# Side-chain choices in a minibinder against a plant lectin domain

The starting design is a 75-residue minibinder modelled against the SUEL-type lectin domain of beta-galactosidase 13 from Arabidopsis thaliana. All structures and outcomes here are predictions, with no input from binding measurements.

Target sequence: DDVHLTANLKCSGTKKISAVEFASFGNPNGTCGNFTLGSCNAPVSKKVVEKYCLGKAECVIPVNKSTFEQDKKDSCPKVEKKLAVQVKCG

Starting design: GKKKPKWFLIRARFGKKGDRLFLVIDMDEVDPENDDPPLRVDLKVYENGDIEVEIYGTPEQAEAVAEAIAKALAQ

In silico complex, binder last:
Amino acid sequence: DDVHLTANLKCSGTKKISAVEFASFGNPNGTCGNFTLGSCNAPVSKKVVEKYCLGKAECVIPVNKSTFEQDKKDSCPKVEKKLAVQVKCG
Amino acid sequence: GKKKPKWFLIRARFGKKGDRLFLVIDMDEVDPENDDPPLRVDLKVYENGDIEVEIYGTPEQAEAVAEAIAKALAQ
Repeated sequence: DDVHLTANLKCSGTKKISAVEFASFGNPNGTCGNFTLGSCNAPVSKKVVEKYCLGKAECVIPVNKSTFEQDKKDSCPKVEKKLAVQVKCG
Repeated sequence: GKKKPKWFLIRARFGKKGDRLFLVIDMDEVDPENDDPPLRVDLKVYENGDIEVEIYGTPEQAEAVAEAIAKALAQ
């Protein structure tokens, strides 16, 4: 509840985040260019990341359940959650 | 009031490939070995320039370290 973990992304130079190519809060797999969803994915993940990041040179995304699960219960409470994001700068 | 401080293991990997940025970050709640364990930070830099960090500490310590690393990488 008191944890304030954030994910920071910043485009170089004068570029801004023009697209969110992948976003998942849950158990995504892979790395840049090869991200895939796992068995657990908060359905609002991409919309949340887009809200914080699209059009921004830098975005700061709260990494917590209240932001990504929005009081909905999910079917994977035992899964250790992580956030994977891939954006395009332009 | 809060009952007891939680300990967290925060793992993050940051990377850049052309016009793409990526970030993977997670946090696990863990049990501390003692009442006041020292902050631990492990940093790995990959040949392709990706950076992986592992932060082991209280929420306040982890937030402070994560912010400092993010600022250093954004320069």

The binder's second strand pairs with a target strand through backbone hydrogen bonds to target Leu83, Val85 and Val87. Its helix lies along the target's N-terminal stretch, from Val3 to Lys10.

Each trial mutates the best design so far, called the reference, which stays in place unless a variant scores above it. Residues belong to the binder unless marked as the target's.

## Trial 1: isoleucine 25 to valine

Ile25, on the second strand, rests against target Leu5 and Val63. The predicted effect of valine is negative. It keeps Leu5 and the backbone pairing but loses Val63, probably because it is one carbon shorter.

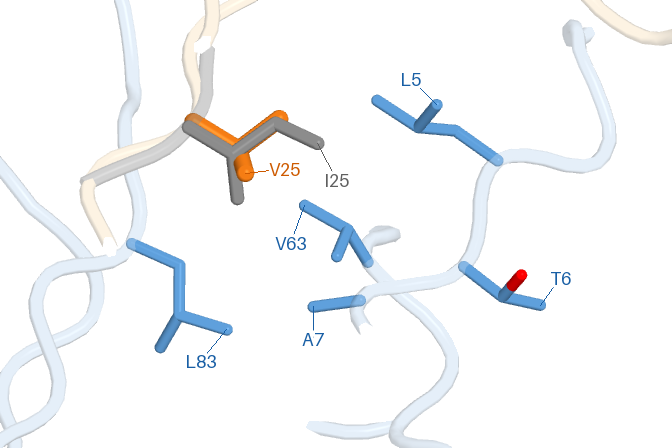
Isoleucine 25 to valine, with the old side chain gray, the new one orange, and target residues including Leu5 and Val63 blue. The close-ups each come from a single predicted structure, whose polar contacts are dashed; the text follows the consensus of the predictions, so the two can differ.

## Trial 2: methionine 27 to valine

Farther along the strand, Met27 touches target Val3 and Leu5. Valine is predicted to be tolerated. It reaches both partners, suggesting that a shorter hydrophobic group can do the same job.

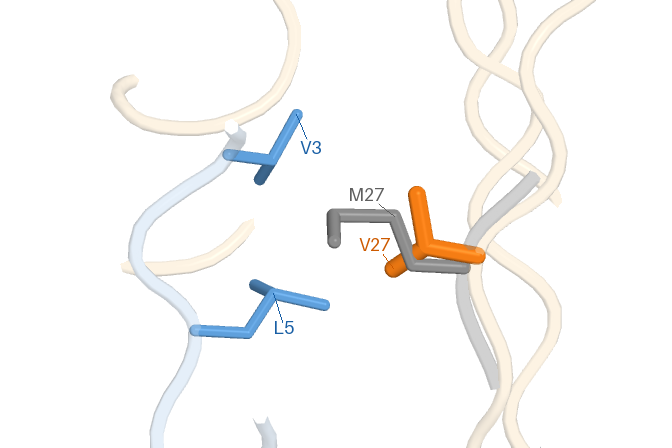
Methionine 27 to valine, beside target Val3 and Leu5.

## Trial 3: aspartate 19 to glutamine, leucine 23 to isoleucine

Loop residue Asp19 pairs with the backbone of target Cys89, while Leu23 contacts target Ala7 and Leu9. The variant scores below the reference. Ile23 retains those side-chain contacts, but the binder shifts and both positions lose their backbone hydrogen bonds. Either mutation could be responsible.

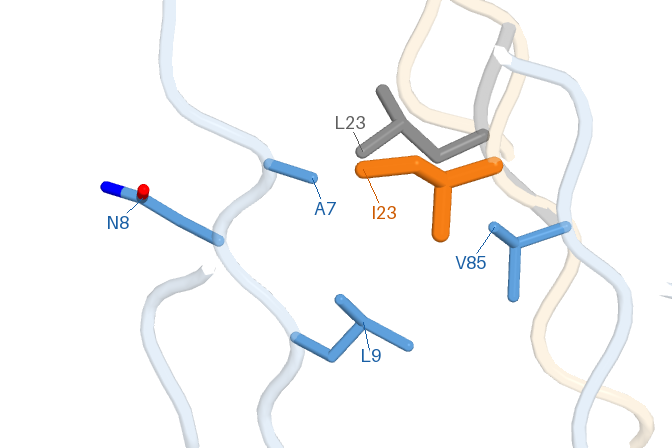
Leucine 23 to isoleucine, near target Ala7, Leu9 and Val85.

## Trial 4: valine 24 to leucine

Val24 sits against target Phe35 and Ala84. The leucine variant is predicted to bind more weakly. Leu24 also reaches target Lys82, but Ile25 loses target Leu5, so the extra bulk may disturb neighbouring packing.

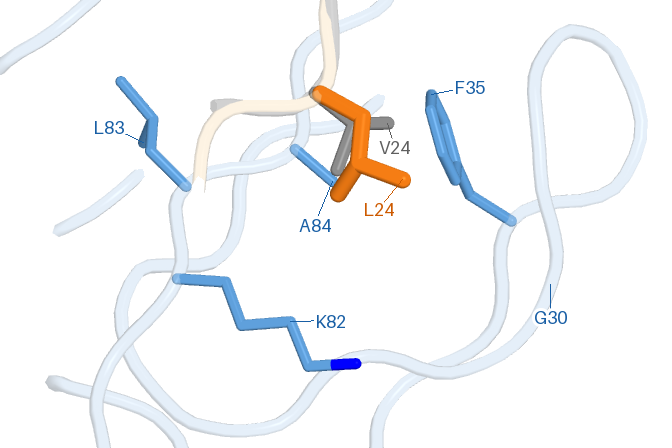
Valine 24 to leucine, with target Phe35, Lys82 and Ala84.

## Trial 5: leucine 21 to isoleucine

Leu21, early in the second strand, nestles among target Leu9, Lys10, Cys11, Val87 and Cys89. Isoleucine scores level with the reference. It keeps all but Cys11, so this pocket appears to accept either shape.

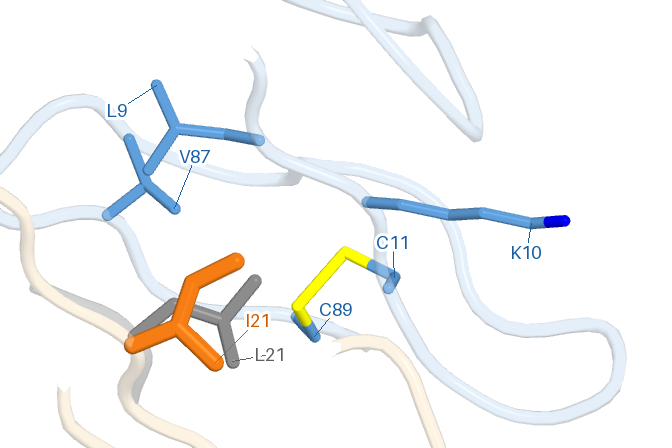
Leucine 21 to isoleucine, among target Leu9, Cys11 and Val87.

## Trial 6: isoleucine 25 to aspartate

Aspartate replaces the side chain that meets target Leu5 and Val63. The mutation is predicted to be severely damaging. The binder can no longer be placed reliably, so its contacts are uncertain; burying a charge among hydrophobic groups is the likely cost.

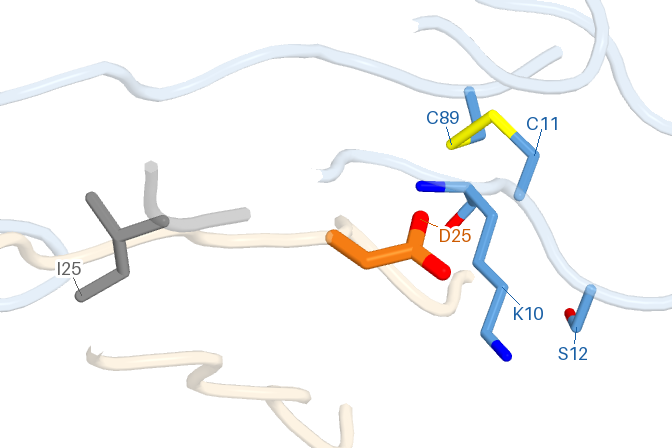
Isoleucine 25 to aspartate, with the old binder overlaid on the new pose near target Lys10, Cys11, Ser12 and Cys89.

## Trial 7: phenylalanine 22 to alanine

Phe22, on the second strand, lies against target Cys32, Phe35 and Gln86. Alanine scores above it and enters the reference. Ala22 touches the same residues, and Arg13 now reaches target Thr31. The ring may be too bulky for close approach here.

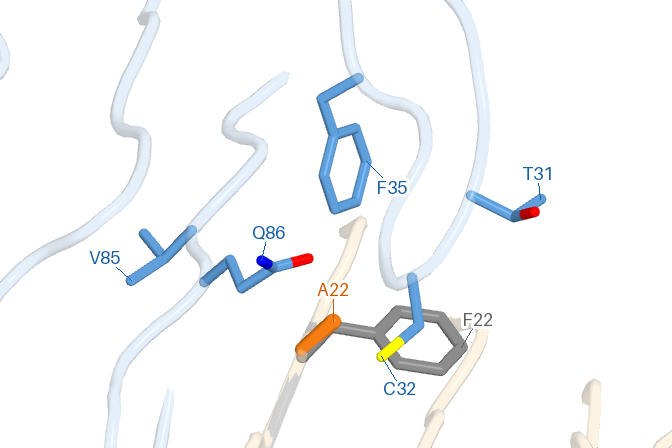
Phenylalanine 22 to alanine, facing target Cys32, Phe35 and Gln86.

## Trial 8: proline 59 to leucine

Pro59, in the helix, contacts target Val3. The predicted effect of leucine is neutral, so proline stays. Leu59 only grazes target His4 and apparently adds little packing.

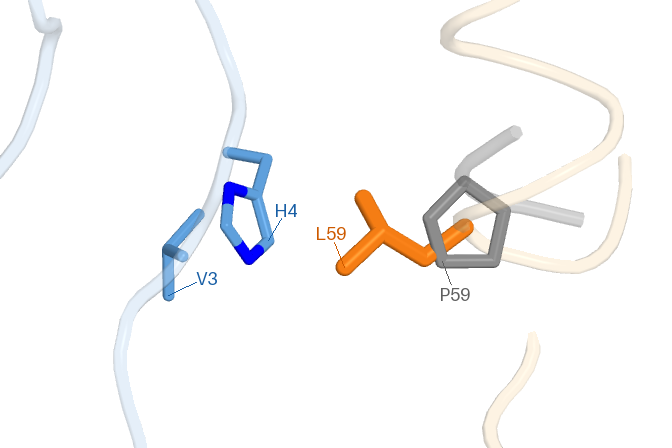
Proline 59 to leucine, beside target Val3 and His4.

## Trial 9: proline 59 to leucine, glutamate 63 to glutamine

Pro59 meets target Val3, while Glu63, a helical turn away, hydrogen-bonds to the backbone of target His4 and Leu5. The pair scores slightly above the reference and is carried forward. Leu59 covers target Val3 and His4, and Gln63 bonds to both the backbone and side chain of target Thr6. Since leucine alone is neutral, the gain probably involves glutamine, whose amide can both donate and accept hydrogen bonds.

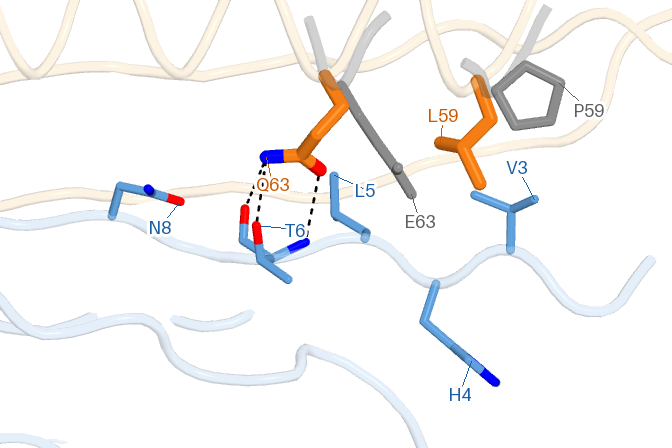
Proline 59 to leucine and glutamate 63 to glutamine, along target Val3 to Thr6.

## Trial 10: glutamine 63 to tyrosine

Gln63 touches target Leu5 and bonds to target Thr6. With tyrosine, the design is predicted to bind more weakly. Tyr63 bonds to the backbone of target His4 instead, which seems a poor exchange for the amide's contacts.

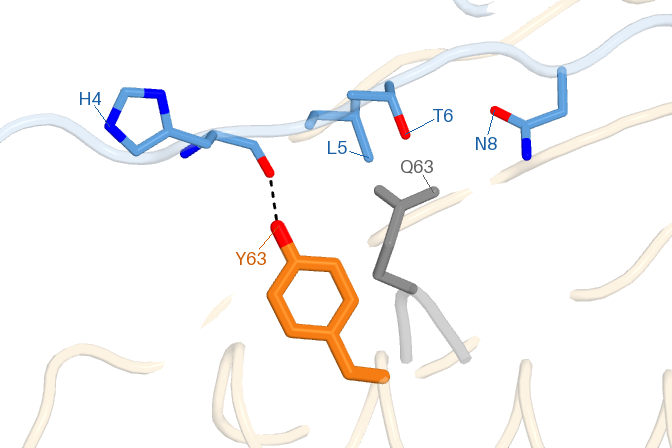
Glutamine 63 to tyrosine, near target His4, Leu5 and Thr6.

## Trial 11: methionine 27 to tyrosine, alanine 66 to leucine, lysine 71 to glutamate

Met27 contacts target Leu5. In the helix, Ala66 has no steady partner and Lys71 only brushes target Glu58. The variant is predicted to bind far more tightly and becomes the reference.

Tyr27 lies against target Leu5 and Val63 and hydrogen-bonds to their backbones. Leu66 adds packing against target Leu5, and Glu71 forms a salt bridge with target Lys10. Each interaction plausibly helps, but this trial cannot divide the credit.

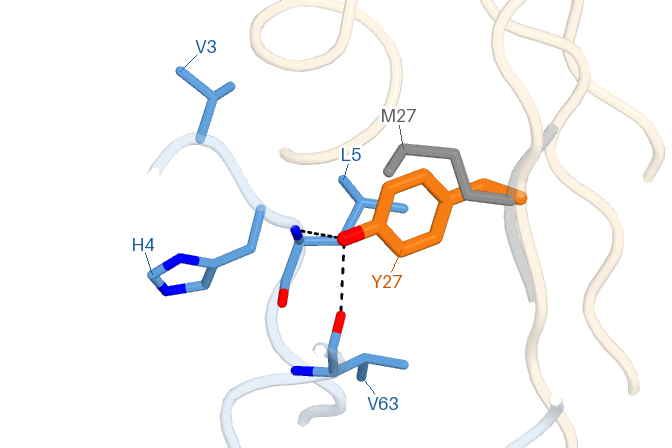
Methionine 27 to tyrosine, with target Leu5 and Val63.

## Trial 12: alanine 22 to lysine, valine 24 to tryptophan, isoleucine 25 to tyrosine

Ala22 and Val24 share target Phe35, while Ile25 meets target Val63. The combination scores far below the reference. Lys22 bonds to the backbone of target Cys32, Trp24 reaches target Thr31 and Lys82, and Tyr25 adds target Ala7. However, Asp19 loses packing against target Lys15 and Cys89. Three larger side chains may crowd the paired strands.

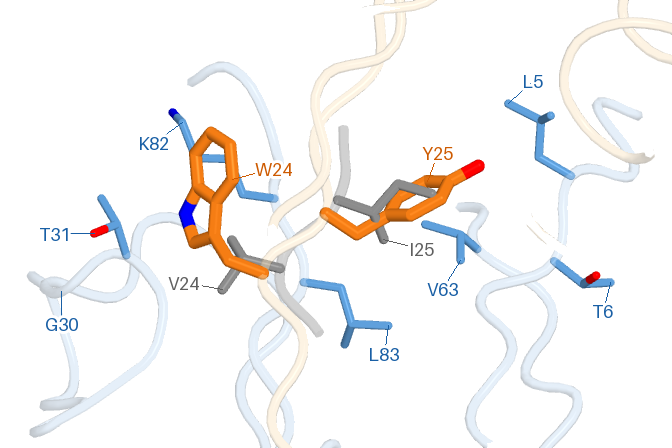
Valine 24 to tryptophan and isoleucine 25 to tyrosine, near target Thr31, Val63 and Lys82.

## Trial 13: lysine 17 to arginine, aspartate 26 to arginine, tyrosine 27 to alanine

Lys17, on the first strand, touches target Cys32; Asp26 touches target Lys82; and Tyr27 bridges target Leu5 and Val63. The set is predicted to be tolerated, without gain. Arg17 keeps its partner, Arg26 forms a salt bridge with target Glu80, and Ala27 scarcely reaches target Leu5. The new charge pair may offset the missing ring.

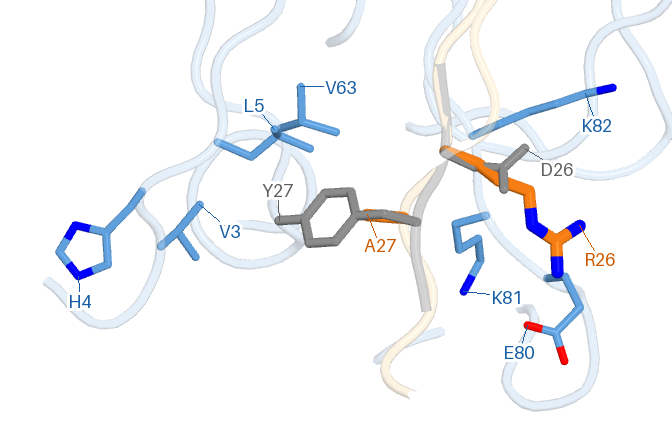
Aspartate 26 to arginine and tyrosine 27 to alanine, with target Leu5, Glu80 and Lys82.

## Trial 14: tyrosine 27 to tryptophan, alanine 74 to asparagine

Tyr27 bonds to the target backbone, while Ala74, at the helix end, touches target Lys10 and bonds through its backbone to target Ser12. The predicted effect is negative. Trp27 adds target Phe25 and Asn74 retains target Lys10, but both positions lose their hydrogen bonds, which may outweigh the extra packing.

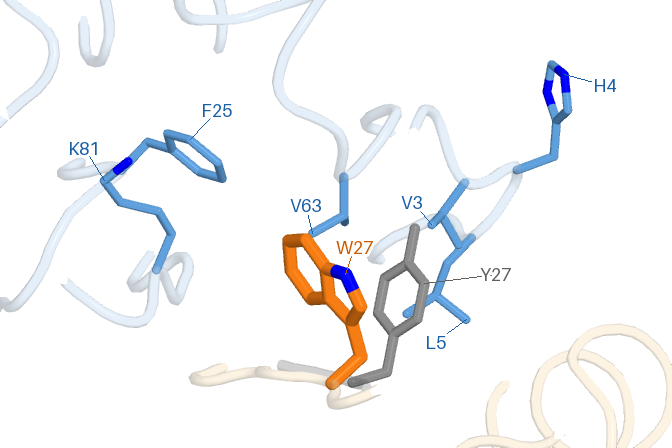
Tyrosine 27 to tryptophan, among target Leu5, Phe25 and Val63.

## Trial 15: isoleucine 25 to tryptophan, aspartate 26 to glutamate, glutamate 67 to leucine

Ile25 and Asp26 contact target Val63 and Lys82 respectively, while helix residue Glu67 skims target Thr6 and Asn8. Together the mutations are predicted to be strongly damaging. Trp25 adds target Leu5 and Ala7, Glu26 keeps its partner, and Leu67 remains peripheral. These contacts do not explain the drop, though crowding at position 25 would fit trial 12.

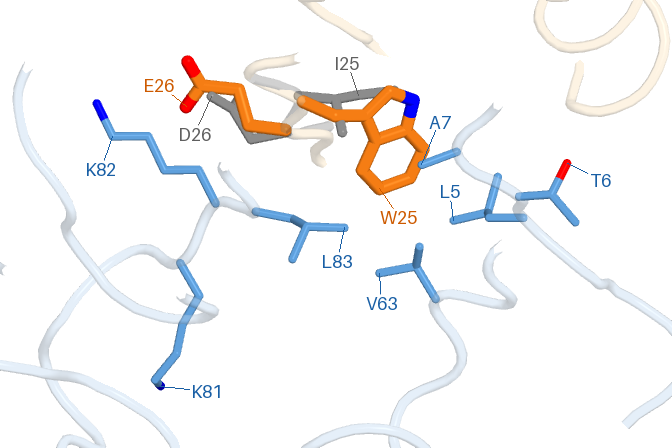
Isoleucine 25 to tryptophan and aspartate 26 to glutamate, near target Leu5, Val63 and Lys82.

## Trial 16: leucine 21 to aspartate, leucine 59 to threonine

Leu21 fills the pocket around target Leu9, Val87 and Cys89, and Leu59 covers target Val3 to Leu5. This variant is predicted to bind far more weakly. Asp21 bonds to the backbone of target Lys10 but packs only against Leu9, while Thr59 keeps only target Leu5. Lost hydrophobic contact and a partly buried charge are likely causes.

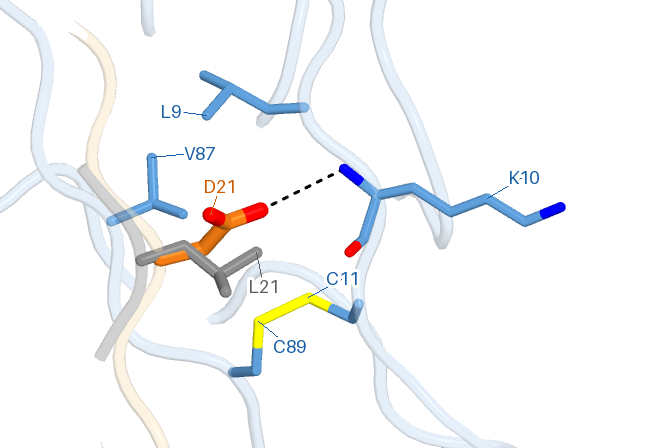
Leucine 21 to aspartate, among target Leu9, Lys10 and Val87.

## Trial 17: tyrosine 27 to methionine

Tyr27, spanning target Leu5 and Val63, returns to the starting residue. Methionine scores slightly below the reference. It touches only Leu5 and makes neither hydrogen bond. The small penalty suggests that Leu66, Glu71 or both supply much of the gain in trial 11.

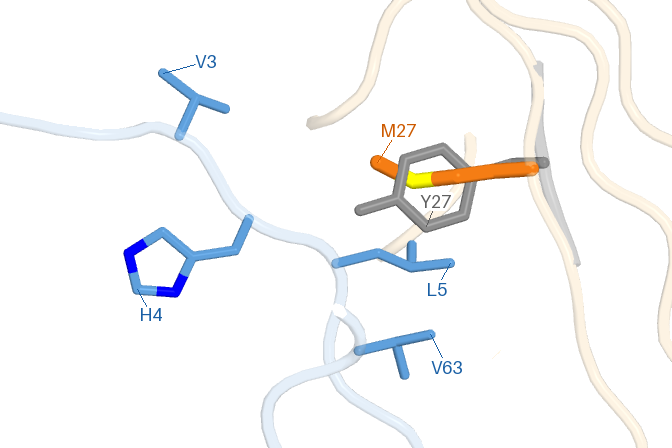
Tyrosine 27 to methionine, beside target Leu5 and Val63.

## The final design

The best design comes from trial 11 and scores far above the start. Its confidently modelled interface includes the new residues Ala22, Tyr27, Leu59, Gln63, Leu66 and Glu71.

Final sequence: GKKKPKWFLIRARFGKKGDRLALVIDYDEVDPENDDPPLRVDLKVYENGDIEVEIYGTLEQAQAVLEAIAEALAQ

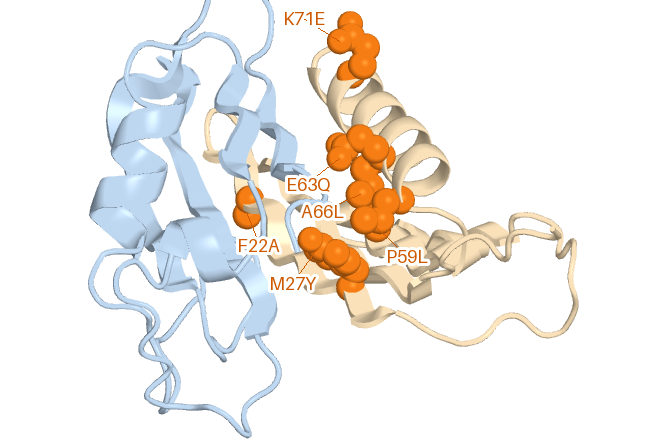
The final complex, with the target pale blue, the binder pale orange, and side chains that differ from the start as orange spheres.

## What this target wants from a binder

The predictions favor a paired strand with closely fitted aliphatic side chains: leucine or isoleucine at 21, alanine at 22, leucine at 23, valine at 24 and isoleucine at 25. Position 27 is more permissive, with a slight preference for tyrosine, which combines packing with hydrogen bonding.

On the helix, they favor glutamine at 63 facing target Thr6, in combination with leucines at 59 and 66 around target Leu5 and glutamate at 71 opposite target Lys10.

They disfavor valine and especially aspartate at 25, added bulk at 22 or 24, and tyrosine at 63. Aromatic rings at 25 and aspartate at 21 also look unfavorable, although that evidence comes only from combined mutations.